# Varying an antibody against a bacterial Hedgehog-domain protein

The target is a bacterial protein containing a Hedgehog N-terminal signalling domain, and the sequence shown may be just one domain of it. The site combines a helix, a short strand and neighbouring loops, with many charged side chains.

Target sequence: MLRLKAGVKPKGMQPEILLAIIVARDVCQRLGKECVITSLTDGNHSKNSLHYKGKAVDLRTRDMERGEQAMYRDQMKDRLGDDYDVVLEEDHLHVEFDPK

Starting antibody Fv: VH: QVQLVESGGGVVRPGRSLRLSCAASGFTFSDYYFNWVRQAPGKGLEWVAYISQGEIQIYYRDSVKGRFTISRDDSKNTLYLQMNSLRTEDTAVYYCARETEVTPRPSLELYFKEVWGLGTTVTVSS VL: DIVMTQSPLSLSVTPGEPASISCRSSQSLNATFDISLLDWYLQKPGHSPQLLIYLASNRASGVPDRFSGSGSGTEYTLKISRVEAEDVGVYYCMQSFKSPFTFGQGTKLEIK

A model of the two together, with the target as the first chain:
Amino acid sequence: MLRLKAGVKPKGMQPEILLAIIVARDVCQRLGKECVITSLTDGNHSKNSLHYKGKAVDLRTRDMERGEQAMYRDQMKDRLGDDYDVVLEEDHLHVEFDPK
Amino acid sequence: QVQLVESGGGVVRPGRSLRLSCAASGFTFSDYYFNWVRQAPGKGLEWVAYISQGEIQIYYRDSVKGRFTISRDDSKNTLYLQMNSLRTEDTAVYYCARETEVTPRPSLELYFKEVWGLGTTVTVSS
Amino acid sequence: DIVMTQSPLSLSVTPGEPASISCRSSQSLNATFDISLLDWYLQKPGHSPQLLIYLASNRASGVPDRFSGSGSGTEYTLKISRVEAEDVGVYYCMQSFKSPFTFGQGTKLEIK
């Protein structure tokens, strides 16, 4: 299922990030994992972060195995395409809409 | 120059405790993940535990979960394995191993065990 | 747990001849369609393990080019094009797809 971690603020989220979240829920379902949003427009990010513009989302990976984390990153990137940056970090997957 | 040296092994009776140390040199310790891998006499390799650089990810094999604790002290460049309630099947040479990062795709970091210590021997016997 | 099965468990090879070691996993190790979380190690007699091949096919630093790895999914192969006396030891494959990380049983390579 899809969940938001406590303190996550969806206000200001752009439609392109809603698409990323829908894809993330489906990918997590295929992996047998709960899809948890850990950050949207909230949190402490760099000054120019796309999070504050509603163009980024962080997704929980700390409860996933190494192969599952890599599959999550790869399947997200494949399904979302080149207009999205998908970055696997130590405890989350960072997805941002940044068309070139 | 990059080096890992284990210590703290010994001979103990079942039910006792030992603390293994792995002293690191020649690299920035805080940037790396570490593992403990063991090898019983005449047997193959067996992974025991790993710890991430931020201590966010800590995993154990089931047979040691609840008895062993992996930890790190980045200020001392040292990895630890606290082994409690030792059993005869824990008898092995214990290796620490540093994982090295590779990025085969943009923003996808993967790891492998490139640097290994010399090993320290733990014998659990009556 | 992902079970890793090596074949053969022992090899006796004449120097200069090729050697091939097989490793099979009980489930796919593919993290992507072209990246597999499978590594190969050599443990020489009296020494700690050393990395030979990472991510199925990449030689580690300092490993001679007579060593090569291939495979994907559940089947992997380590090849030595011309065995030398220094290649004696036990070869292990290992998966890092999920915990517990698991090794094959080992393949002992000896010189005939």

All structures and binding outcomes here are computed, not measured. Antibody residues carry H: for the heavy chain or L: for the light, and target residues have no prefix. Numbering is sequential along each chain.

In the starting model, CDR-H2 meets the loop residues Arg62, Glu90 and Asp91. CDR-H3 spans the helix from Arg66 to Asp74 and reaches the strand at Val87 and Leu88, while the light chain covers Glu65 and part of the helix. Each trial modifies the baseline, the best design so far.

## 1. H:Gly54Asn, H:Tyr111Ser and L:Leu37Ile

H:Tyr111 rests against Arg66, while H:Gly54 grazes Glu90 and L:Leu37 brushes Arg66 and Gly67. The variant scores far below the baseline and is dropped. It has no reliable modelled placement, so its contacts are unknown. Losing the ring beside Arg66 is one possible cause.

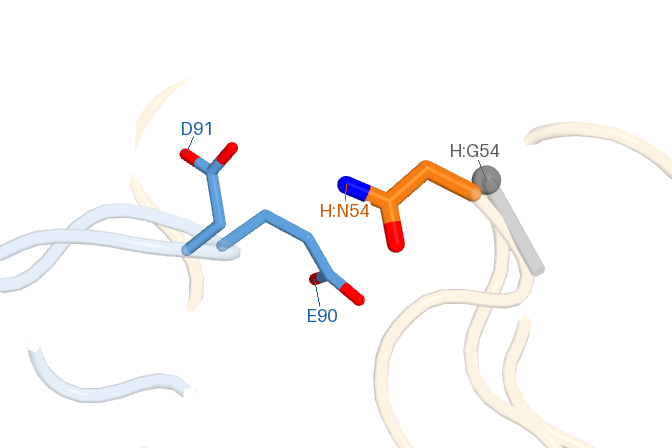
H:Gly54Asn near Glu90 and Asp91, with the old residue gray, the new one orange and target residues blue. In every panel, a dashed line is a polar contact in that particular model; the text follows the consensus of the predictions, so the two can differ.

## 2. H:Glu109Arg and H:Lys113Ile

In CDR-H3, H:Glu109 makes marginal contact with Leu88, and H:Lys113 holds a positive charge near the similarly charged Arg66. The pair is predicted to be advantageous and becomes the baseline.

H:Arg109 hydrogen-bonds to the Leu88 backbone, H:Ile113 has no persistent target contact, and H:Tyr33 now leans on Glu90. Relief of charge repulsion, the new hydrogen bond or both may explain the gain.

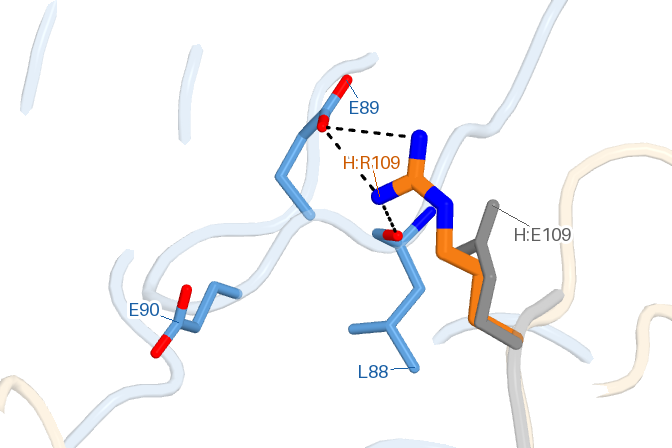
H:Glu109Arg beside Leu88, Glu89 and Glu90.

## 3. L:Thr32Val and L:Lys98Phe

L:Thr32 in CDR-L1 touches Asp74, and L:Lys98 in CDR-L3 lies against Glu65. This design ranks far worse, leaving the baseline unchanged. No dependable complex emerges, perhaps because both acidic residues trade a polar neighbour for a hydrophobic one.

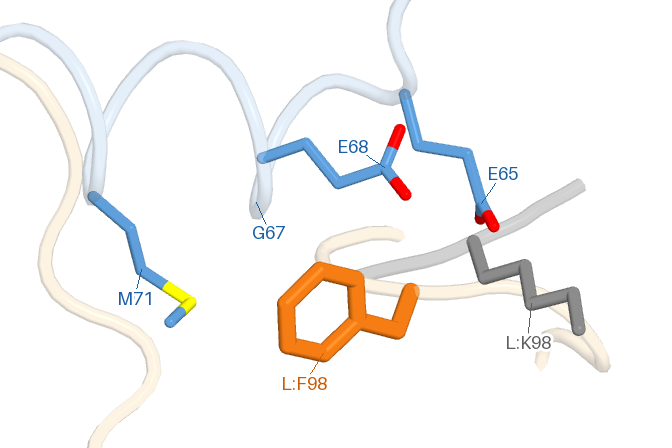
L:Lys98Phe with Glu65, Gly67, Glu68 and Met71.

## 4. H:Leu108Gln, L:Ser96Asn and L:Phe97Ile

H:Leu108 sits on Ala70 and Arg73 in the helix, and L:Ser96 skims Arg66. L:Phe97 covers Gly67 and Met71, with a backbone-to-backbone hydrogen bond to Gly67. The set is predicted to be very damaging and is discarded. Its geometry is uncertain, but altering both hydrophobic contacts could loosen the fit to the helix.

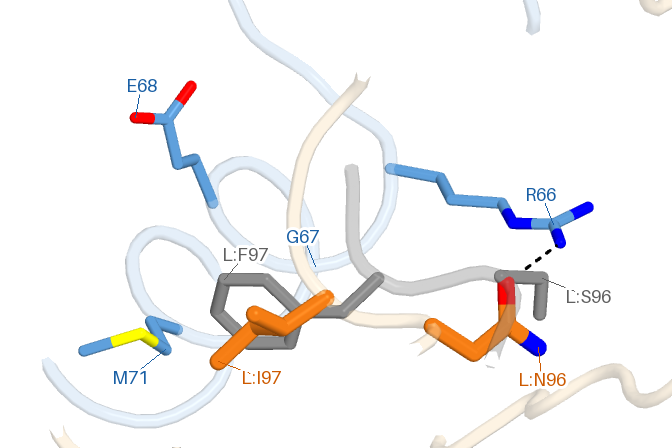
L:Phe97Ile and L:Ser96Asn near Arg66, Gly67 and Met71.

## 5. H:Leu108Gly and L:Phe97Met

These substitutions replace the same leucine on Ala70 and Arg73 and phenylalanine on Gly67 and Met71. The result scores below the baseline, which stands.

L:Met97 preserves the phenylalanine's contacts, whereas H:Gly108 only grazes Arg73. Elsewhere, H:Tyr33, H:Ser52 and H:Gln57 lose contacts with Glu90, H:Gln53 gains one, and H:Ile56 and H:Gln57 engage Arg62. Lost helix packing plausibly contributes, although the methionine cannot be cleared.

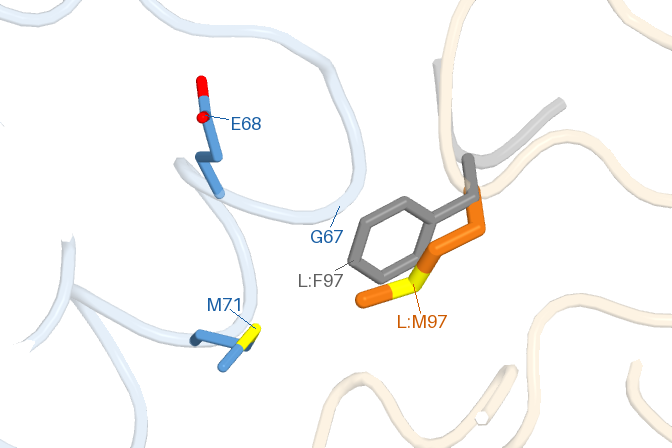
L:Phe97Met beside Gly67, Glu68 and Met71.

## 6. H:Ser107Gln, H:Leu108Trp and L:Ser96Glu

H:Ser107 touches Val87 and pairs its backbone with that of Leu88. H:Leu108 contacts Ala70 and Arg73, and L:Ser96 just reaches Arg66. Ranking far worse, the variant is set aside without a trustworthy structure. All three side chains grow, so crowding is a reasonable guess.

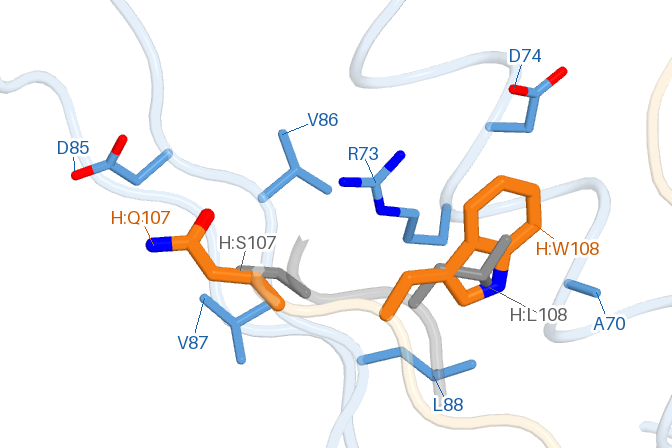
H:Ser107Gln and H:Leu108Trp with Ala70, Arg73, Val87 and Leu88.

## 7. H:Leu108Ile, L:Ala31Phe and L:Phe97Asn

L:Ala31 in CDR-L1 lightly touches Gly67, Ala70 and Met71, on the helix that H:Leu108 and L:Phe97 also contact. The combination scores far below the baseline and is not kept. Its placement is unresolved. A ring may not fit where alanine sits, and asparagine offers Met71 little nonpolar surface.

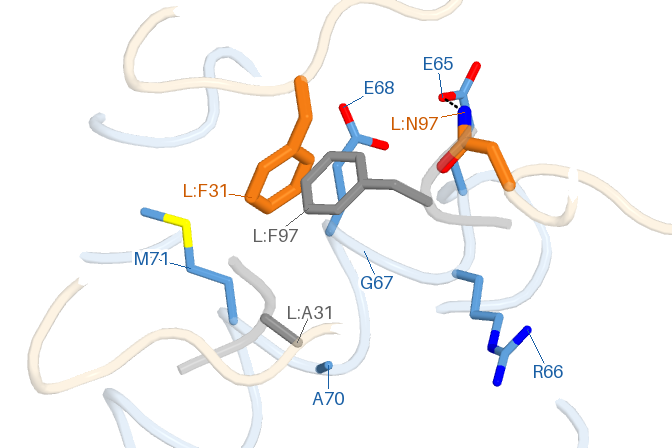
L:Phe97Asn and L:Ala31Phe around Gly67, Ala70 and Met71.

## 8. H:Arg109His, L:Ser96Asp and L:Phe97Tyr

H:Arg109 bonds to the Leu88 backbone, L:Ser96 brushes Arg66, and L:Phe97 lies over Gly67 and Met71. The changes are predicted to be severely damaging, so the baseline holds. No reliable contacts explain why, though an acid near Arg66 evidently does not guarantee a gain.

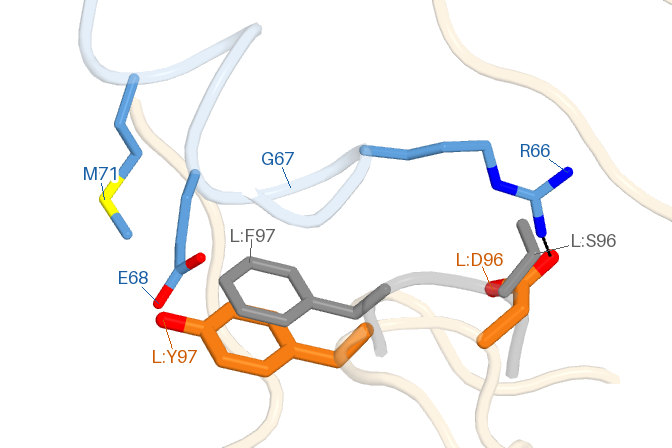
L:Phe97Tyr and L:Ser96Asp near Arg66, Gly67 and Met71.

## 9. H:Leu108Ile and H:Tyr111Ala

Both CDR-H3 residues meet the helix, H:Leu108 at Ala70 and Arg73 and H:Tyr111 at Arg66. The pair ranks far worse and is rejected, with no settled binding geometry. As in trial 1, removing the tyrosine ring is a suspect, but isoleucine's branching near the backbone could also matter.

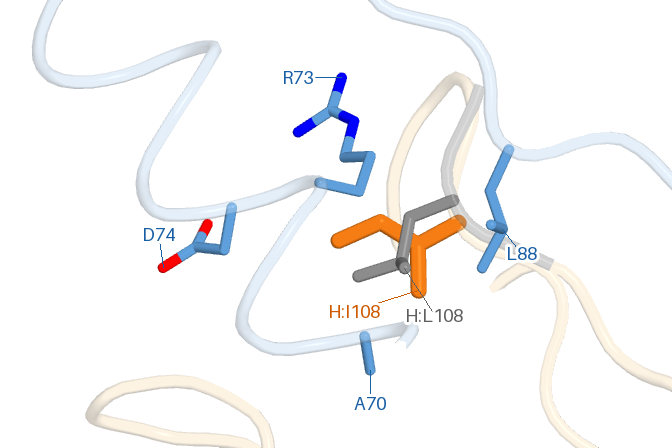
H:Leu108Ile among Ala70, Arg73, Asp74 and Leu88.

## 10. L:Ala31Trp and L:Phe101Gln

L:Ala31 skims Gly67, Ala70 and Met71, while L:Phe101 in CDR-L3 presses against Arg66. The baseline scores far above this variant and stays. The new contacts are uncertain; tryptophan may crowd the helix, and glutamine removes an aromatic face of the kind arginine often favors.

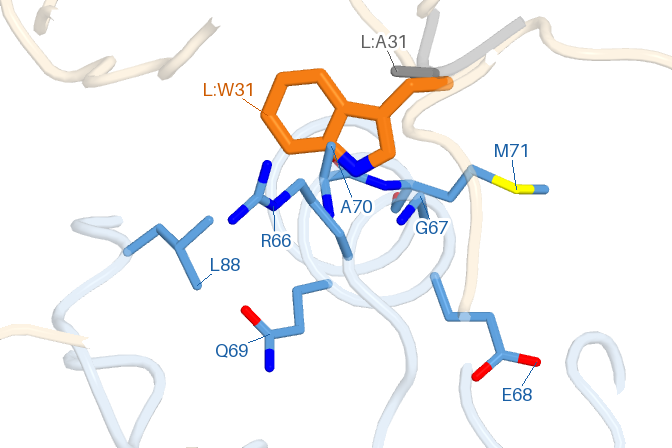
L:Ala31Trp, overlaid on the baseline's pose, near Gly67, Ala70 and Met71.

## 11. H:Ser52Gly, H:Leu110Ala and L:Leu37Val

H:Ser52 hydrogen-bonds to Glu90, H:Leu110 grazes Ala70, and L:Leu37 rests on Arg66 in this baseline. Shortening all three is predicted to be highly damaging, and none is retained. The complex cannot be modelled with confidence, but the smaller residues might leave gaps or give the antibody loops less support.

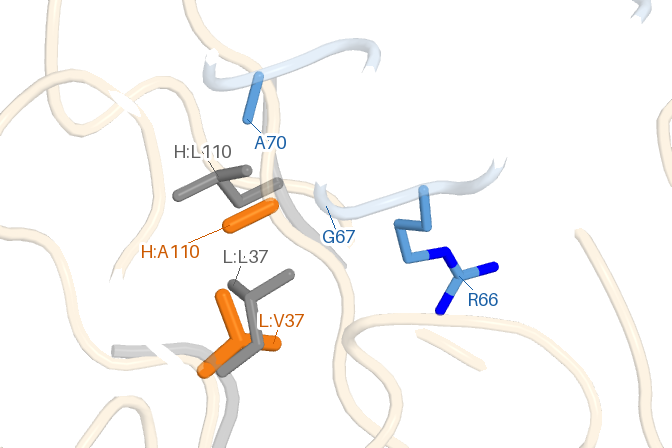
L:Leu37Val and H:Leu110Ala, overlaid on the baseline's pose, with Arg66, Gly67 and Ala70.

## 12. H:Arg109Lys, L:Phe97Leu and L:Phe101Gln

H:Arg109 contacts the Leu88 backbone, L:Phe97 covers Gly67 and Met71, and L:Phe101 flanks Arg66. The design ranks far worse and is abandoned. Although its placement is unclear, stripping both rings from CDR-L3 could weaken packing at the start of the helix.

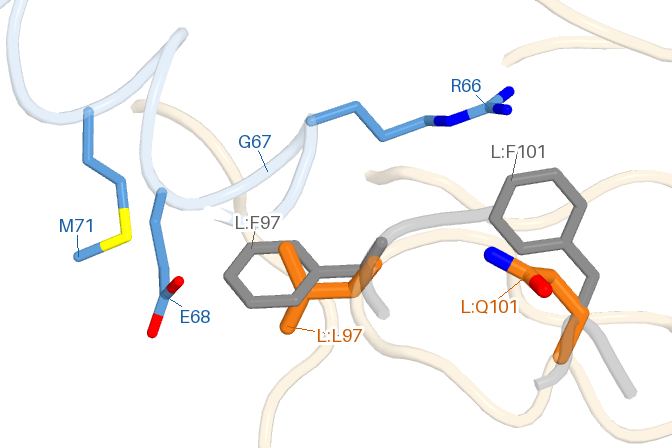
L:Phe97Leu and L:Phe101Gln beside Arg66, Gly67 and Met71.

## 13. H:Tyr33Pro, H:Glu101Leu and H:Ser107Gly

H:Tyr33 in CDR-H1 leans on Glu90. In CDR-H3, H:Glu101 has no lasting target contact, while H:Ser107 touches Val87 and bonds to the Leu88 backbone. The variant scores far above the baseline and replaces it.

H:Gly107 keeps the backbone bond without the Val87 contact, and neither H:Pro33 nor H:Leu101 steadily touches the target. H:Gln53 settles against Glu90, but hydrogen bonds from H:Ser52 and H:Gln57 to Glu90 disappear, as does that from H:Arg109 to Leu88. These contacts do not explain the gain; a more suitable loop shape is one possibility.

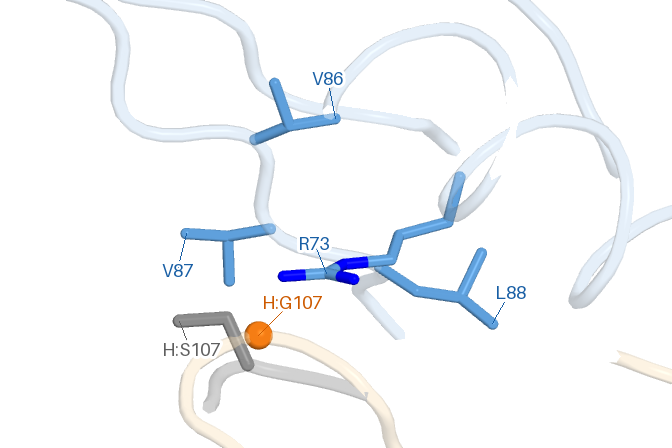
H:Ser107Gly with Arg73, Val86, Val87 and Leu88.

## 14. H:Pro33Arg and H:Gln53Lys

H:Pro33 lacks a steady target partner, while H:Gln53 in CDR-H2 touches and hydrogen-bonds to Glu90. The pair ranks better and is carried forward.

H:Arg33 forms a salt bridge with Glu90, and H:Lys53 lies against that glutamate, bonding to it through its own backbone. H:Gln57 gains a hydrogen bond to Gln69. Added positive charge around Glu90 probably outweighs the cost of bringing H:Arg33 near Arg66.

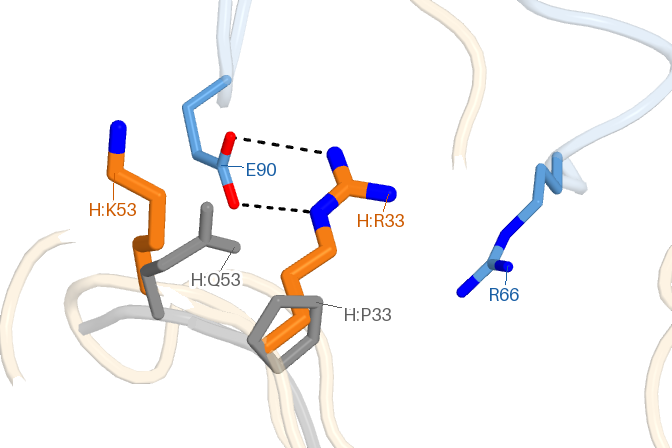
H:Gln53Lys and H:Pro33Arg near Arg66 and Glu90.

## 15. H:Gly107Ile and L:Phe101Asp

H:Gly107 pairs with the Leu88 backbone, and L:Phe101 sits against Arg66. Together the substitutions are predicted to be strongly damaging, and the baseline remains. No credible complex is available to inspect. Isoleucine may obstruct the approach to the strand, and aspartate's charge may be a poor replacement for aromatic packing.

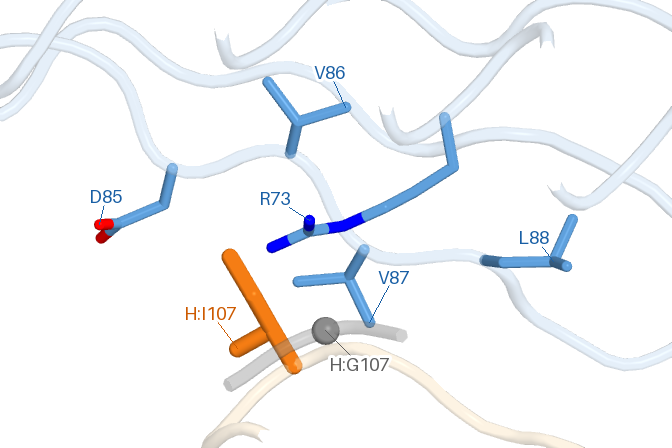
H:Gly107Ile beside Arg73, Val86, Val87 and Leu88.

## The resulting design

The best design comes from trial 14 and ranks far better than the start. It carries H:Tyr33Arg, H:Gln53Lys, H:Glu101Leu, H:Ser107Gly, H:Glu109Arg and H:Lys113Ile, with the light chain unchanged.

Final antibody Fv: VH: QVQLVESGGGVVRPGRSLRLSCAASGFTFSDYRFNWVRQAPGKGLEWVAYISKGEIQIYYRDSVKGRFTISRDDSKNTLYLQMNSLRTEDTAVYYCARETLVTPRPGLRLYFIEVWGLGTTVTVSS VL: DIVMTQSPLSLSVTPGEPASISCRSSQSLNATFDISLLDWYLQKPGHSPQLLIYLASNRASGVPDRFSGSGSGTEYTLKISRVEAEDVGVYYCMQSFKSPFTFGQGTKLEIK

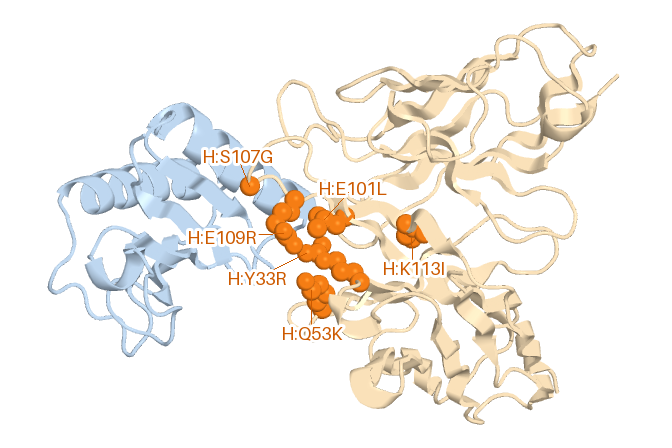
The final complex, with the target pale blue, the antibody pale orange and side chains that differ from the start as orange spheres.

## What this target wants

Every trial combines substitutions, so preferences at single positions are inferences. The predictions favor complementary charges: H:Arg33 opposite Glu90, alongside the unvaried salt bridges from H:Glu99 to Arg66 and H:Arg105 to Asp74. At the strand, they favor backbone pairing with Leu88 through a small residue such as H:Gly107.

Along the helix, they favor hydrophobic packing, with H:Leu108 on Ala70 and Arg73, L:Phe97 on Gly67 and Met71, and L:Leu37 and L:Phe101 on Arg66. Polar residues suit the edges, including H:Gln57 near Arg62 and Gln69, L:Thr32 at Asp74, and L:Lys98 and L:Ser99 at Glu65.

The predictions argue against enlarging H:Gly107, L:Ala31 or L:Ser96, making the light-chain partners of Glu65 and Asp74 hydrophobic, and removing the aromatic rings of H:Tyr111, L:Phe97 or L:Phe101.